SC16 is a class I hydrophobin from the fungus Schizophyllum commune, one of a family of small proteins that assemble into films at surfaces.

Target sequence: TAVPRDVNGGTPPKSCSSGPVYCCNKTEDHLDKGTTALLGLLNIKIGDLKDLVGLNCSPLSVIGVGGNSCSAQTVCCTNTYQHGLVNVGCTPINIGL

The starting binder was a helical minibinder of 66 residues: NERDREDWEEMLEIFEDYAERAERGDPNAFENFERRYERLLAERDLSPQMERQFRKIYELARRRAQ

The predicted pose of the binder on its target:
């Protein structure tokens, strides 16, 4: 018997193939002036502003040790600078809660 | 954590002001930033993680100022 299990499109991915999942204190889809200045200080070039920029990010595994307090956005990011101070290329991710 | 977010946002405001002053060529831009950064550290009970992040921003600004 075939199960008519349909596929639901359009949901965020549940895992991150590019690296660890991050919890960021702030994510921005349009950079504030302070964020832009910080990127310039770090010599980070963003060629595509469609992806989120994560600020003050920690890998989720590190946060789990200190207690569960990721009340902001969990994200999957392509590049991490200064150990999570700035992450770029971030996409929201649903980790199955 | 709402307190961490508030501390982070204040640090970004301090850094934004520094960047604006430096862009204008204000010779006191770093001194003003350093004073506000030290005040923030003195007035807030920062977690060790948050203090490390703010120190990274301070060191970057200090190196740029020299």
């Amino acid at each position: 018997t075939a199960v008519p299990r349909d596929v639901n499109g359009g949901t965020p991915p549940k895992s991150c193939s590019s690296g660890p999942v991050y919890c960021c204190n702030k994510t921005e889809d349009h950079l504030d002036k302070g964020t832009t200045a910080l990127l310039g200080l770090l010599n980070i070039k963003i060629g595509d502003l469609k992806d989120l920029v994560g600020l003050n990010c920690s890998p989720l595994s590190v946060i789990g040790v200190g207690g569960n307090s990721c009340s902001a956005q969990t994200v999957c990011c392509t590049n991490t600078y200064q150990h999570g101070l700035v992450n770029v290329g971030c996409t929201p991710i649903n980790i199955g809660l | 954590n709402e307190r961490d977010r508030e501390d982070w946002e204040e640090m970004l405001e301090i850094f934004e002001d520094y960047a604006e002053r430096a862009e204008r060529g204000d010779p006191n831009a770093f001194e003003n930033f350093e004073r506000r950064y030290e005040r923030l550290l003195a007035e807030r009970d920062l977690s060790p993680q948050m203090e490390r992040q703010f120190r990274k921003i301070y060191e970057l600004a200090r190196r740029r100022a020299q």

The site on the target included a helical stretch (K33, G34, T35, A37, L38, G40, L41, L42), strand residues (N25, K26, L55, C57, S58, L85) and loop residues (N43, N56, Q82, H83, G84). All structures and binding effects described here were predicted by computer, and none was measured at the bench. Each mutant was made from and compared with the baseline, meaning the best design up to that point. Mutations always refer to the binder.

## Mutant 1

Taken as a whole, D4->Y/L60->I/R64->L was predicted to bind less tightly than the baseline, here the starting design. It replaced charged residues in helices 1 and 3 with more hydrophobic ones and changed the branching at position 60. Neither design could be placed reliably on the target, so contacts could not explain the result. The mutant was dropped.

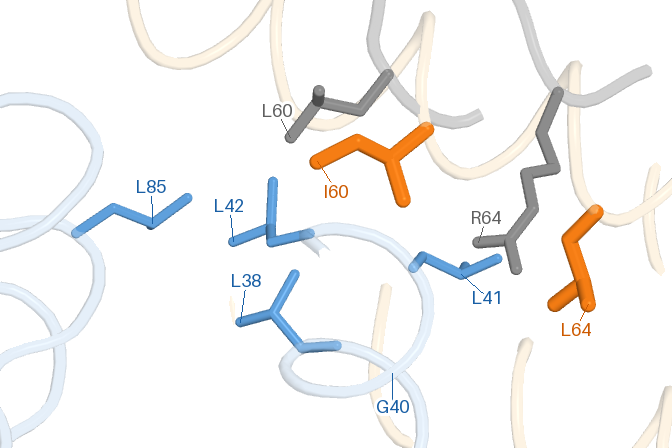
L60->I and R64->L near target L38, L41 and L42, with old side chains in gray, new ones in orange and target residues in blue. Only one of the repeated predictions is pictured each time, with dashes for its possible hydrogen bonds; a bond that most other predictions lack is treated as absent in the text.

## Mutant 2

With E16->Y/Q49->T/Q53->M, predicted binding weakened. Helix 1 gained an aromatic ring in place of an acid, while helix 3 exchanged glutamines for a shorter polar residue and a nonpolar one. The binding geometry remained uncertain, and the starting design stayed as the baseline.

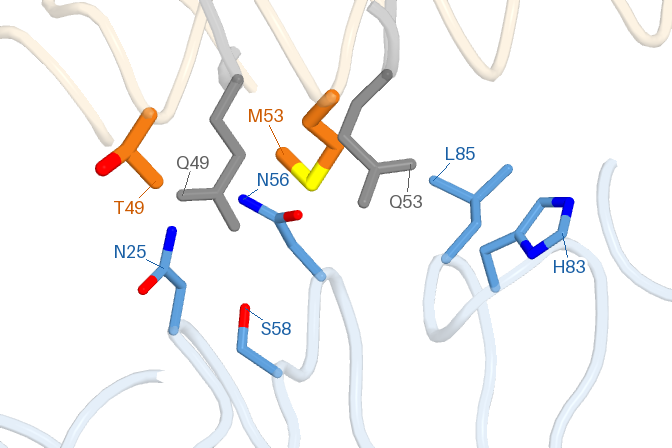
Q53->M and Q49->T with target N25, N56, S58, H83 and L85.

## Mutant 3

Once F15->Y/K56->S/R64->Q was introduced, binding was expected to decrease relative to the baseline. The mutations added a hydroxyl to a ring in helix 1 and removed positive charge from helix 3. There was no dependable complex from which to read a cause, and none was kept.

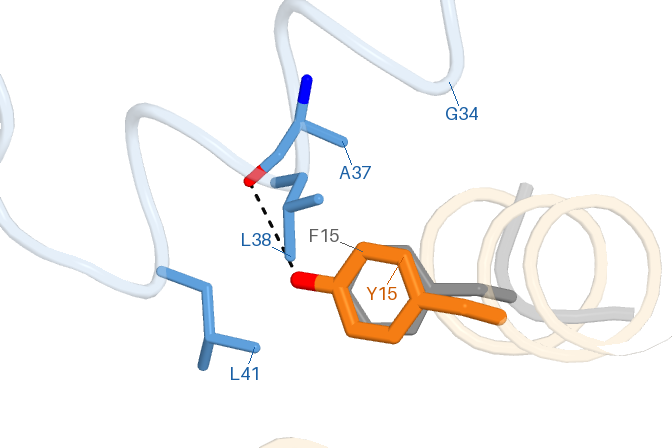
F15->Y with target G34, A37, L38 and L41.

## Mutant 4

Relative to the baseline, E20->W/I57->F/R64->M made the design a poorer predicted binder. Large hydrophobic side chains can help when they have a matching surface to bury against, but these did not settle the binder into a defined position. The baseline was unchanged.

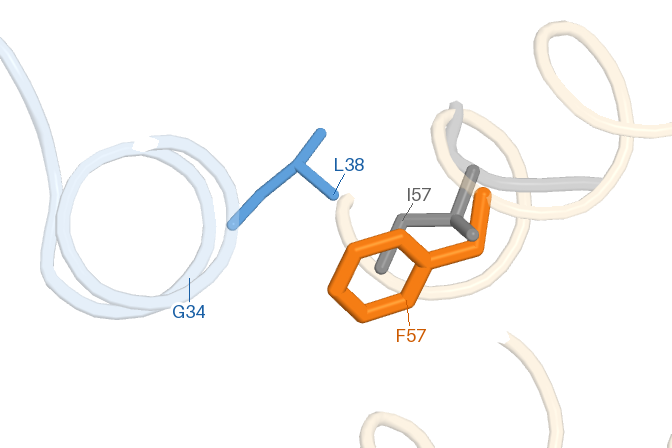
I57->F with target G34 and L38, the old binder superimposed on the new pose.

## Mutant 5

Next came A61->Y, which left the predicted affinity about where it was. Replacing a methyl group in helix 3 with a much larger aromatic side chain appeared to be tolerated, but the binder's placement was still unresolved. The mutation was not carried forward.

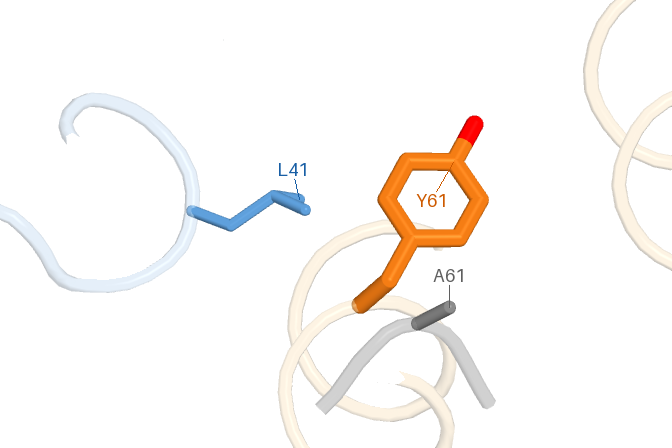
A61->Y with target L41.

## Mutant 6

The computed estimate was that W8->L/A19->W/I57->V weakened binding. Helix 1 lost a tryptophan at one position and gained one farther along, while a hydrophobic side chain in helix 3 was shortened. Again the complex was too uncertain to interpret, and the starting design was retained.

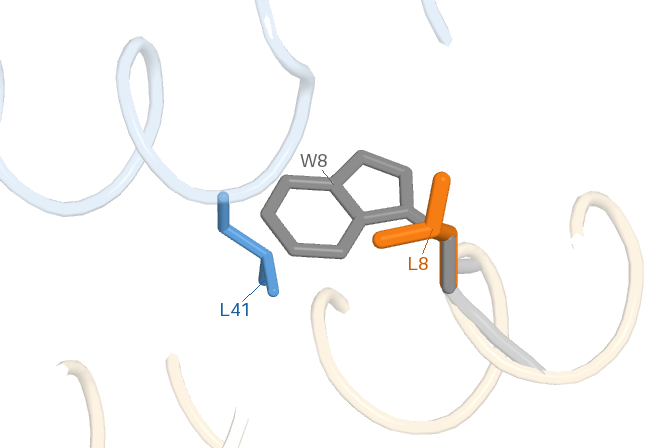
W8->L with target L41, the old binder superimposed on the new pose.

## Mutant 7

Taken alone, E16->A was predicted to bind more tightly than the baseline. The binder now took up a credible position on the target, with its A16 in helix 1 resting against target K33.

A glutamate might seem the natural partner for a lysine, but lysine also has a hydrocarbon stem that a methyl group can pack against. Alanine probably allowed the binder and target helices to approach closely, and its preference for helical structure may have helped too. This mutant became the baseline.

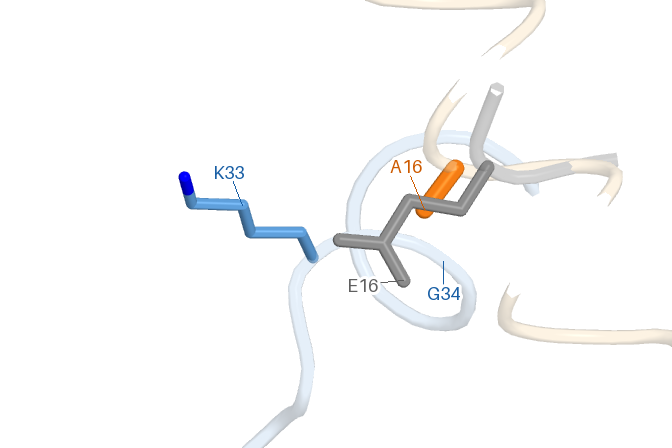
E16->A with target K33 and G34.

## Mutant 8

With E9->D/L12->M/Y18->F, predicted binding improved greatly. Binder E9 had both packed against target K26 and formed a salt bridge with it, and the shorter D9 kept just the salt bridge. Binder L12 had only grazed target E28, G34, T35 and L55, whereas M12 settled onto G34, which binder F15 stopped touching. Position 18 made no lasting contact with the target as either residue.

Glycine leaves an open patch on a helix, and flexible methionine may have covered it better than branched leucine. The gain could not be assigned to one mutation, however, and all three entered the baseline.

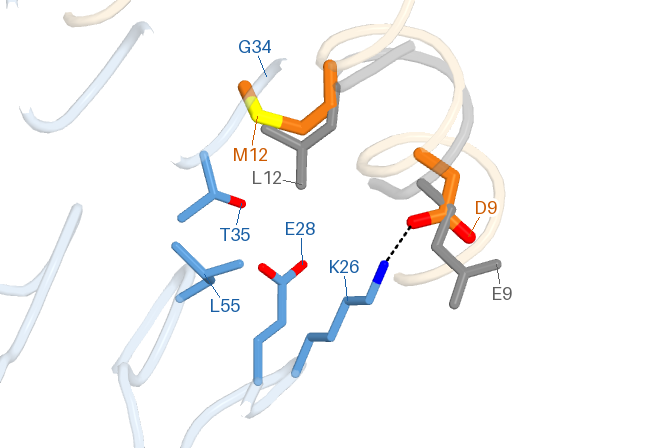
L12->M and E9->D with target K26, E28, G34, T35 and L55.

## Mutant 9

Once R5->T/A16->L/K56->Y was introduced, binding was expected to fall far below the baseline. Binder T5 hydrogen bonded to target N25, which R5 had only brushed, and L16 reached target G34 as well as K33. Binder K56 had lain against target Q82 and L85 and bonded to the Q82 backbone. Y56 kept that packing, added target L42 and also hydrogen bonded to Q82.

Elsewhere, new hydrogen bonds formed to target N25 and C57, but binder Q53 lost its bond to target N56. These mostly added contacts did not explain so large a drop. One possibility was that leucine was too bulky where alanine had fitted. The mutant was discarded.

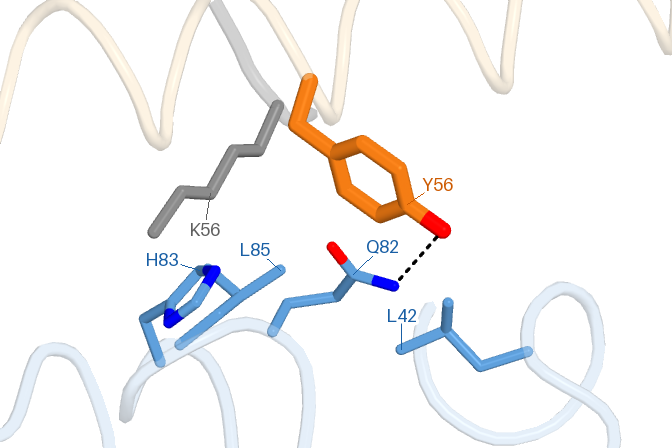
K56->Y with target L42, Q82, H83 and L85.

## Mutant 10

Relative to the baseline, D4->A/F15->V/Q53->R made the design a better predicted binder. Binder Q53 had hydrogen bonded to target N56 and packed against L85. R53 did the same, while also lying along N56 and bonding to the backbone of target C57 and H83. Arginine's long reach and multiple hydrogen bond donors suit such exposed backbone carbonyls.

Position 4 still only skimmed target N25. Binder F15 had covered target A37, L38 and L41, and V15 touched only A37, but binder W8 and I57 now met L38, and binder L60 met L41. The smaller valine may have let them close in. Binder K56 lost its Q82 backbone bond and its L85 contact on the target. All three mutations were kept, their separate effects unknown.

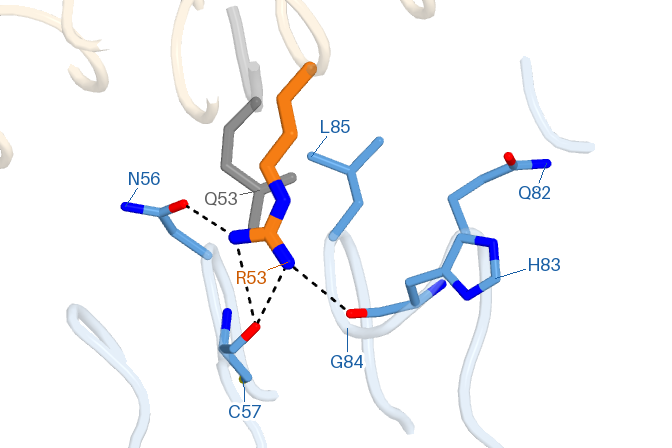
Q53->R with target N56, C57, H83 and L85.

## Mutant 11

Next came W8->H/R53->M/K56->Y, which sharply lowered the predicted affinity. Binder W8 had spanned target L38, L55, N56 and L85, while the smaller, more polar H8 reached only N56. M53 lay against target G84 and L85 but could not replace arginine's hydrogen bonds. Y56 engaged target L42 and Q82, where K56 had made only a glancing contact with Q82.

The salt bridges from binder D9 to target K26 and from binder E20 to target K33 also disappeared. Uncovering the leucines and losing polar contacts probably outweighed anything tyrosine added. The baseline stood.

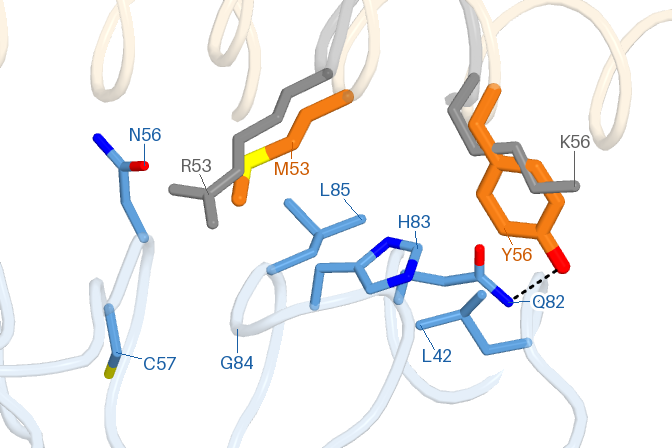
R53->M and K56->Y with target L42, N56, Q82, G84 and L85.

## Mutant 12

The computed estimate was that M12->I/R53->S/R64->Y weakened binding. Binder I12 still touched target G34 but lost methionine's contact with L38. S53 retained only the hydrogen bond to target N56. Y64 stayed against target L41, without the bond R64 had made to the target's G40 backbone.

Binder F18, A19 and Q49 gained contacts, while those of R5, E20 and L60 diminished. Serine was probably too short to bridge the target's backbone as arginine had, though the other mutations may have shared the cost. None was kept.

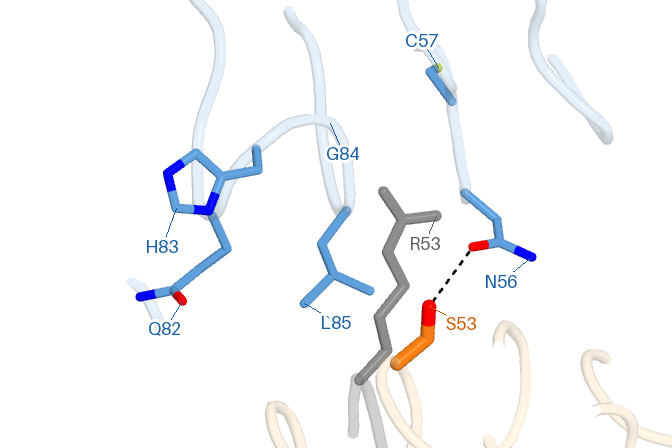
R53->S with target N56, C57, H83 and L85.

## Mutant 13

Taken as a whole, R24->A/R53->K/K56->D was predicted to bind less tightly than the baseline. Position 24 had no stable target contact before or after, and position 56 remained at the fringe of target Q82. Binder K53 reproduced arginine's contacts except for the bond to the target's H83 backbone, suggesting that an amine could not span as much as a guanidinium group.

Binder R5 also left the backbone of target N25 and approached the like-charged K26, and binder E20 and L60 lost their contacts with target K33 and L41. The cause was not isolated, and the mutant was dropped.

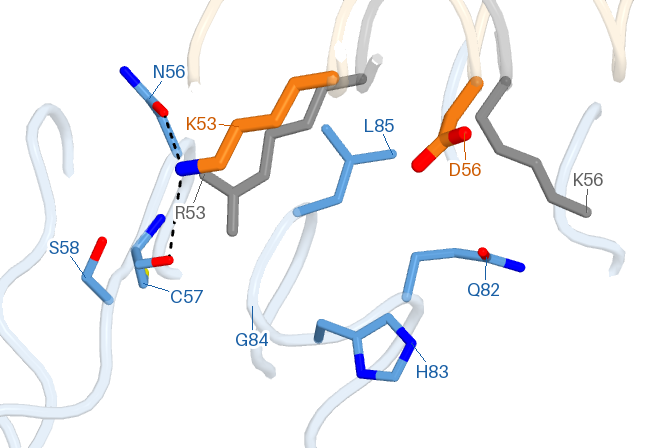
R53->K and K56->D with target N56, C57, Q82, H83 and L85.

## Mutant 14

With E59->A, predicted binding held roughly steady. Neither side chain at this helix 3 position consistently touched the target. The shift of binder R5 toward target K26 and the loss of binder L60's contact with target L41 both recurred, so those changes alone probably did not account for the previous mutant's decline. The baseline kept E59.

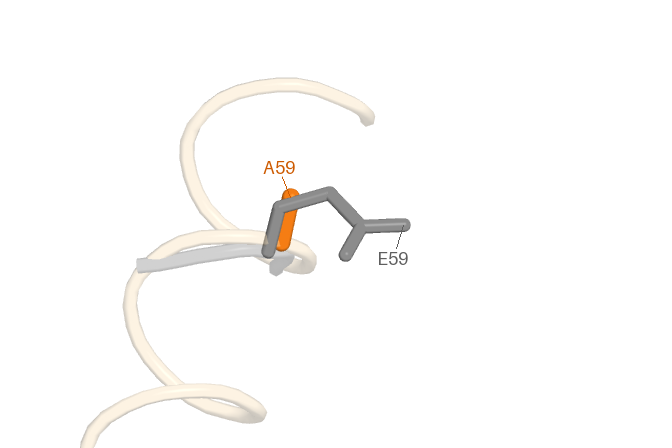
E59->A, with no target residue near enough to be shown.

## Mutant 15

Once V15->L/K56->R/R64->K was introduced, binding was expected to stay about level with the baseline. Binder L15 extended beyond target A37 to L38 and L41, and R56 turned a marginal contact with target Q82 into packing and a hydrogen bond. K64 still touched target L41 but gave up the G40 backbone bond, and binder R5 lost its bond to target N25. Gains and losses may have cancelled, and the mutations were not adopted.

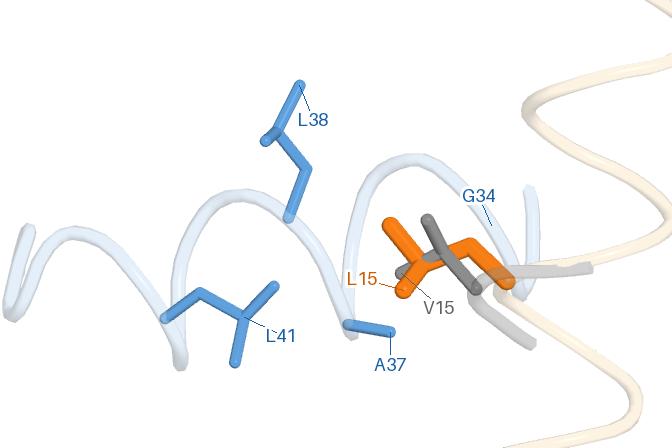
V15->L with target G34, A37, L38 and L41.

## Mutant 16

Relative to the baseline, E13->R/A22->H/K56->I made the design a slightly better predicted binder. Positions 13 and 22 in helix 1 had no persistent target contact before or after. Binder I56 packed against target Q82, which K56 had scarcely reached. A compact nonpolar side chain may have suited this edge of the site, although indirect effects of the other mutations could not be excluded. All three were kept.

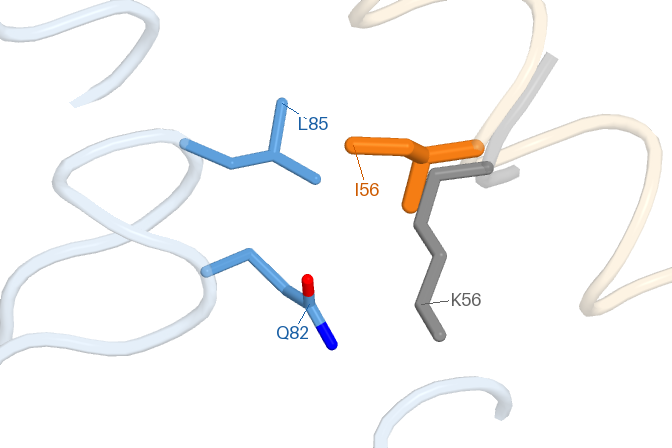
K56->I with target Q82 and L85.

## What the predictions favored

Mutant 16 was the best design overall, with a confidently modelled interface and far better predicted binding than the start. It carried D4->A/E9->D/L12->M/E13->R/F15->V/E16->A/Y18->F/A22->H/Q53->R/K56->I.

Final sequence: NERAREDWDEMMRIVADFAERHERGDPNAFENFERRYERLLAERDLSPQMERRFRIIYELARRRAQ

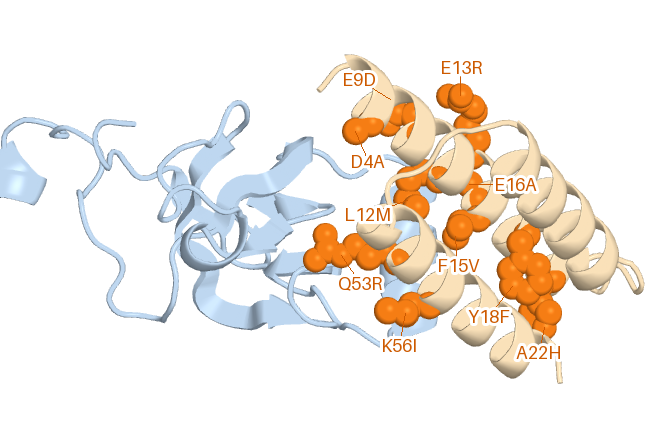
The final complex, with the target in pale blue, the binder in pale orange and side chains that differ from the start as orange spheres.

The predictions favored a binder that covered the target's leucines with nonpolar side chains from helices 1 and 3. In helix 1, this meant a large aromatic at position 8 over target L38, L55 and L85, flexible methionine at 12 over G34 and L38, an aliphatic residue at 15 against A37, and alanine at 16 against K33. Only that alanine was shown to help by itself. In helix 3, binder I56 met target Q82, while I57 and L60 covered target L38, L85, L41 and L42.

Around this core, the favored design used arginine at 53 to reach target N56 and the backbone of C57 and H83, arginine at 64 for target N43 and the G40 backbone, and an acid at 9 for target K26. Binder R5, Q49 and M50 added contacts with target N25, S58 and N56, respectively.

The predictions disfavored mutants that replaced W8 or R53, put a bulky residue at 16, or placed tyrosine at 56, although each of these was tested only alongside other mutations. Extra bulk and new contacts did not reliably improve predicted binding, and the preferred pattern was a close fit against the target helix, with long hydrogen bond donors reaching the backbone nearby.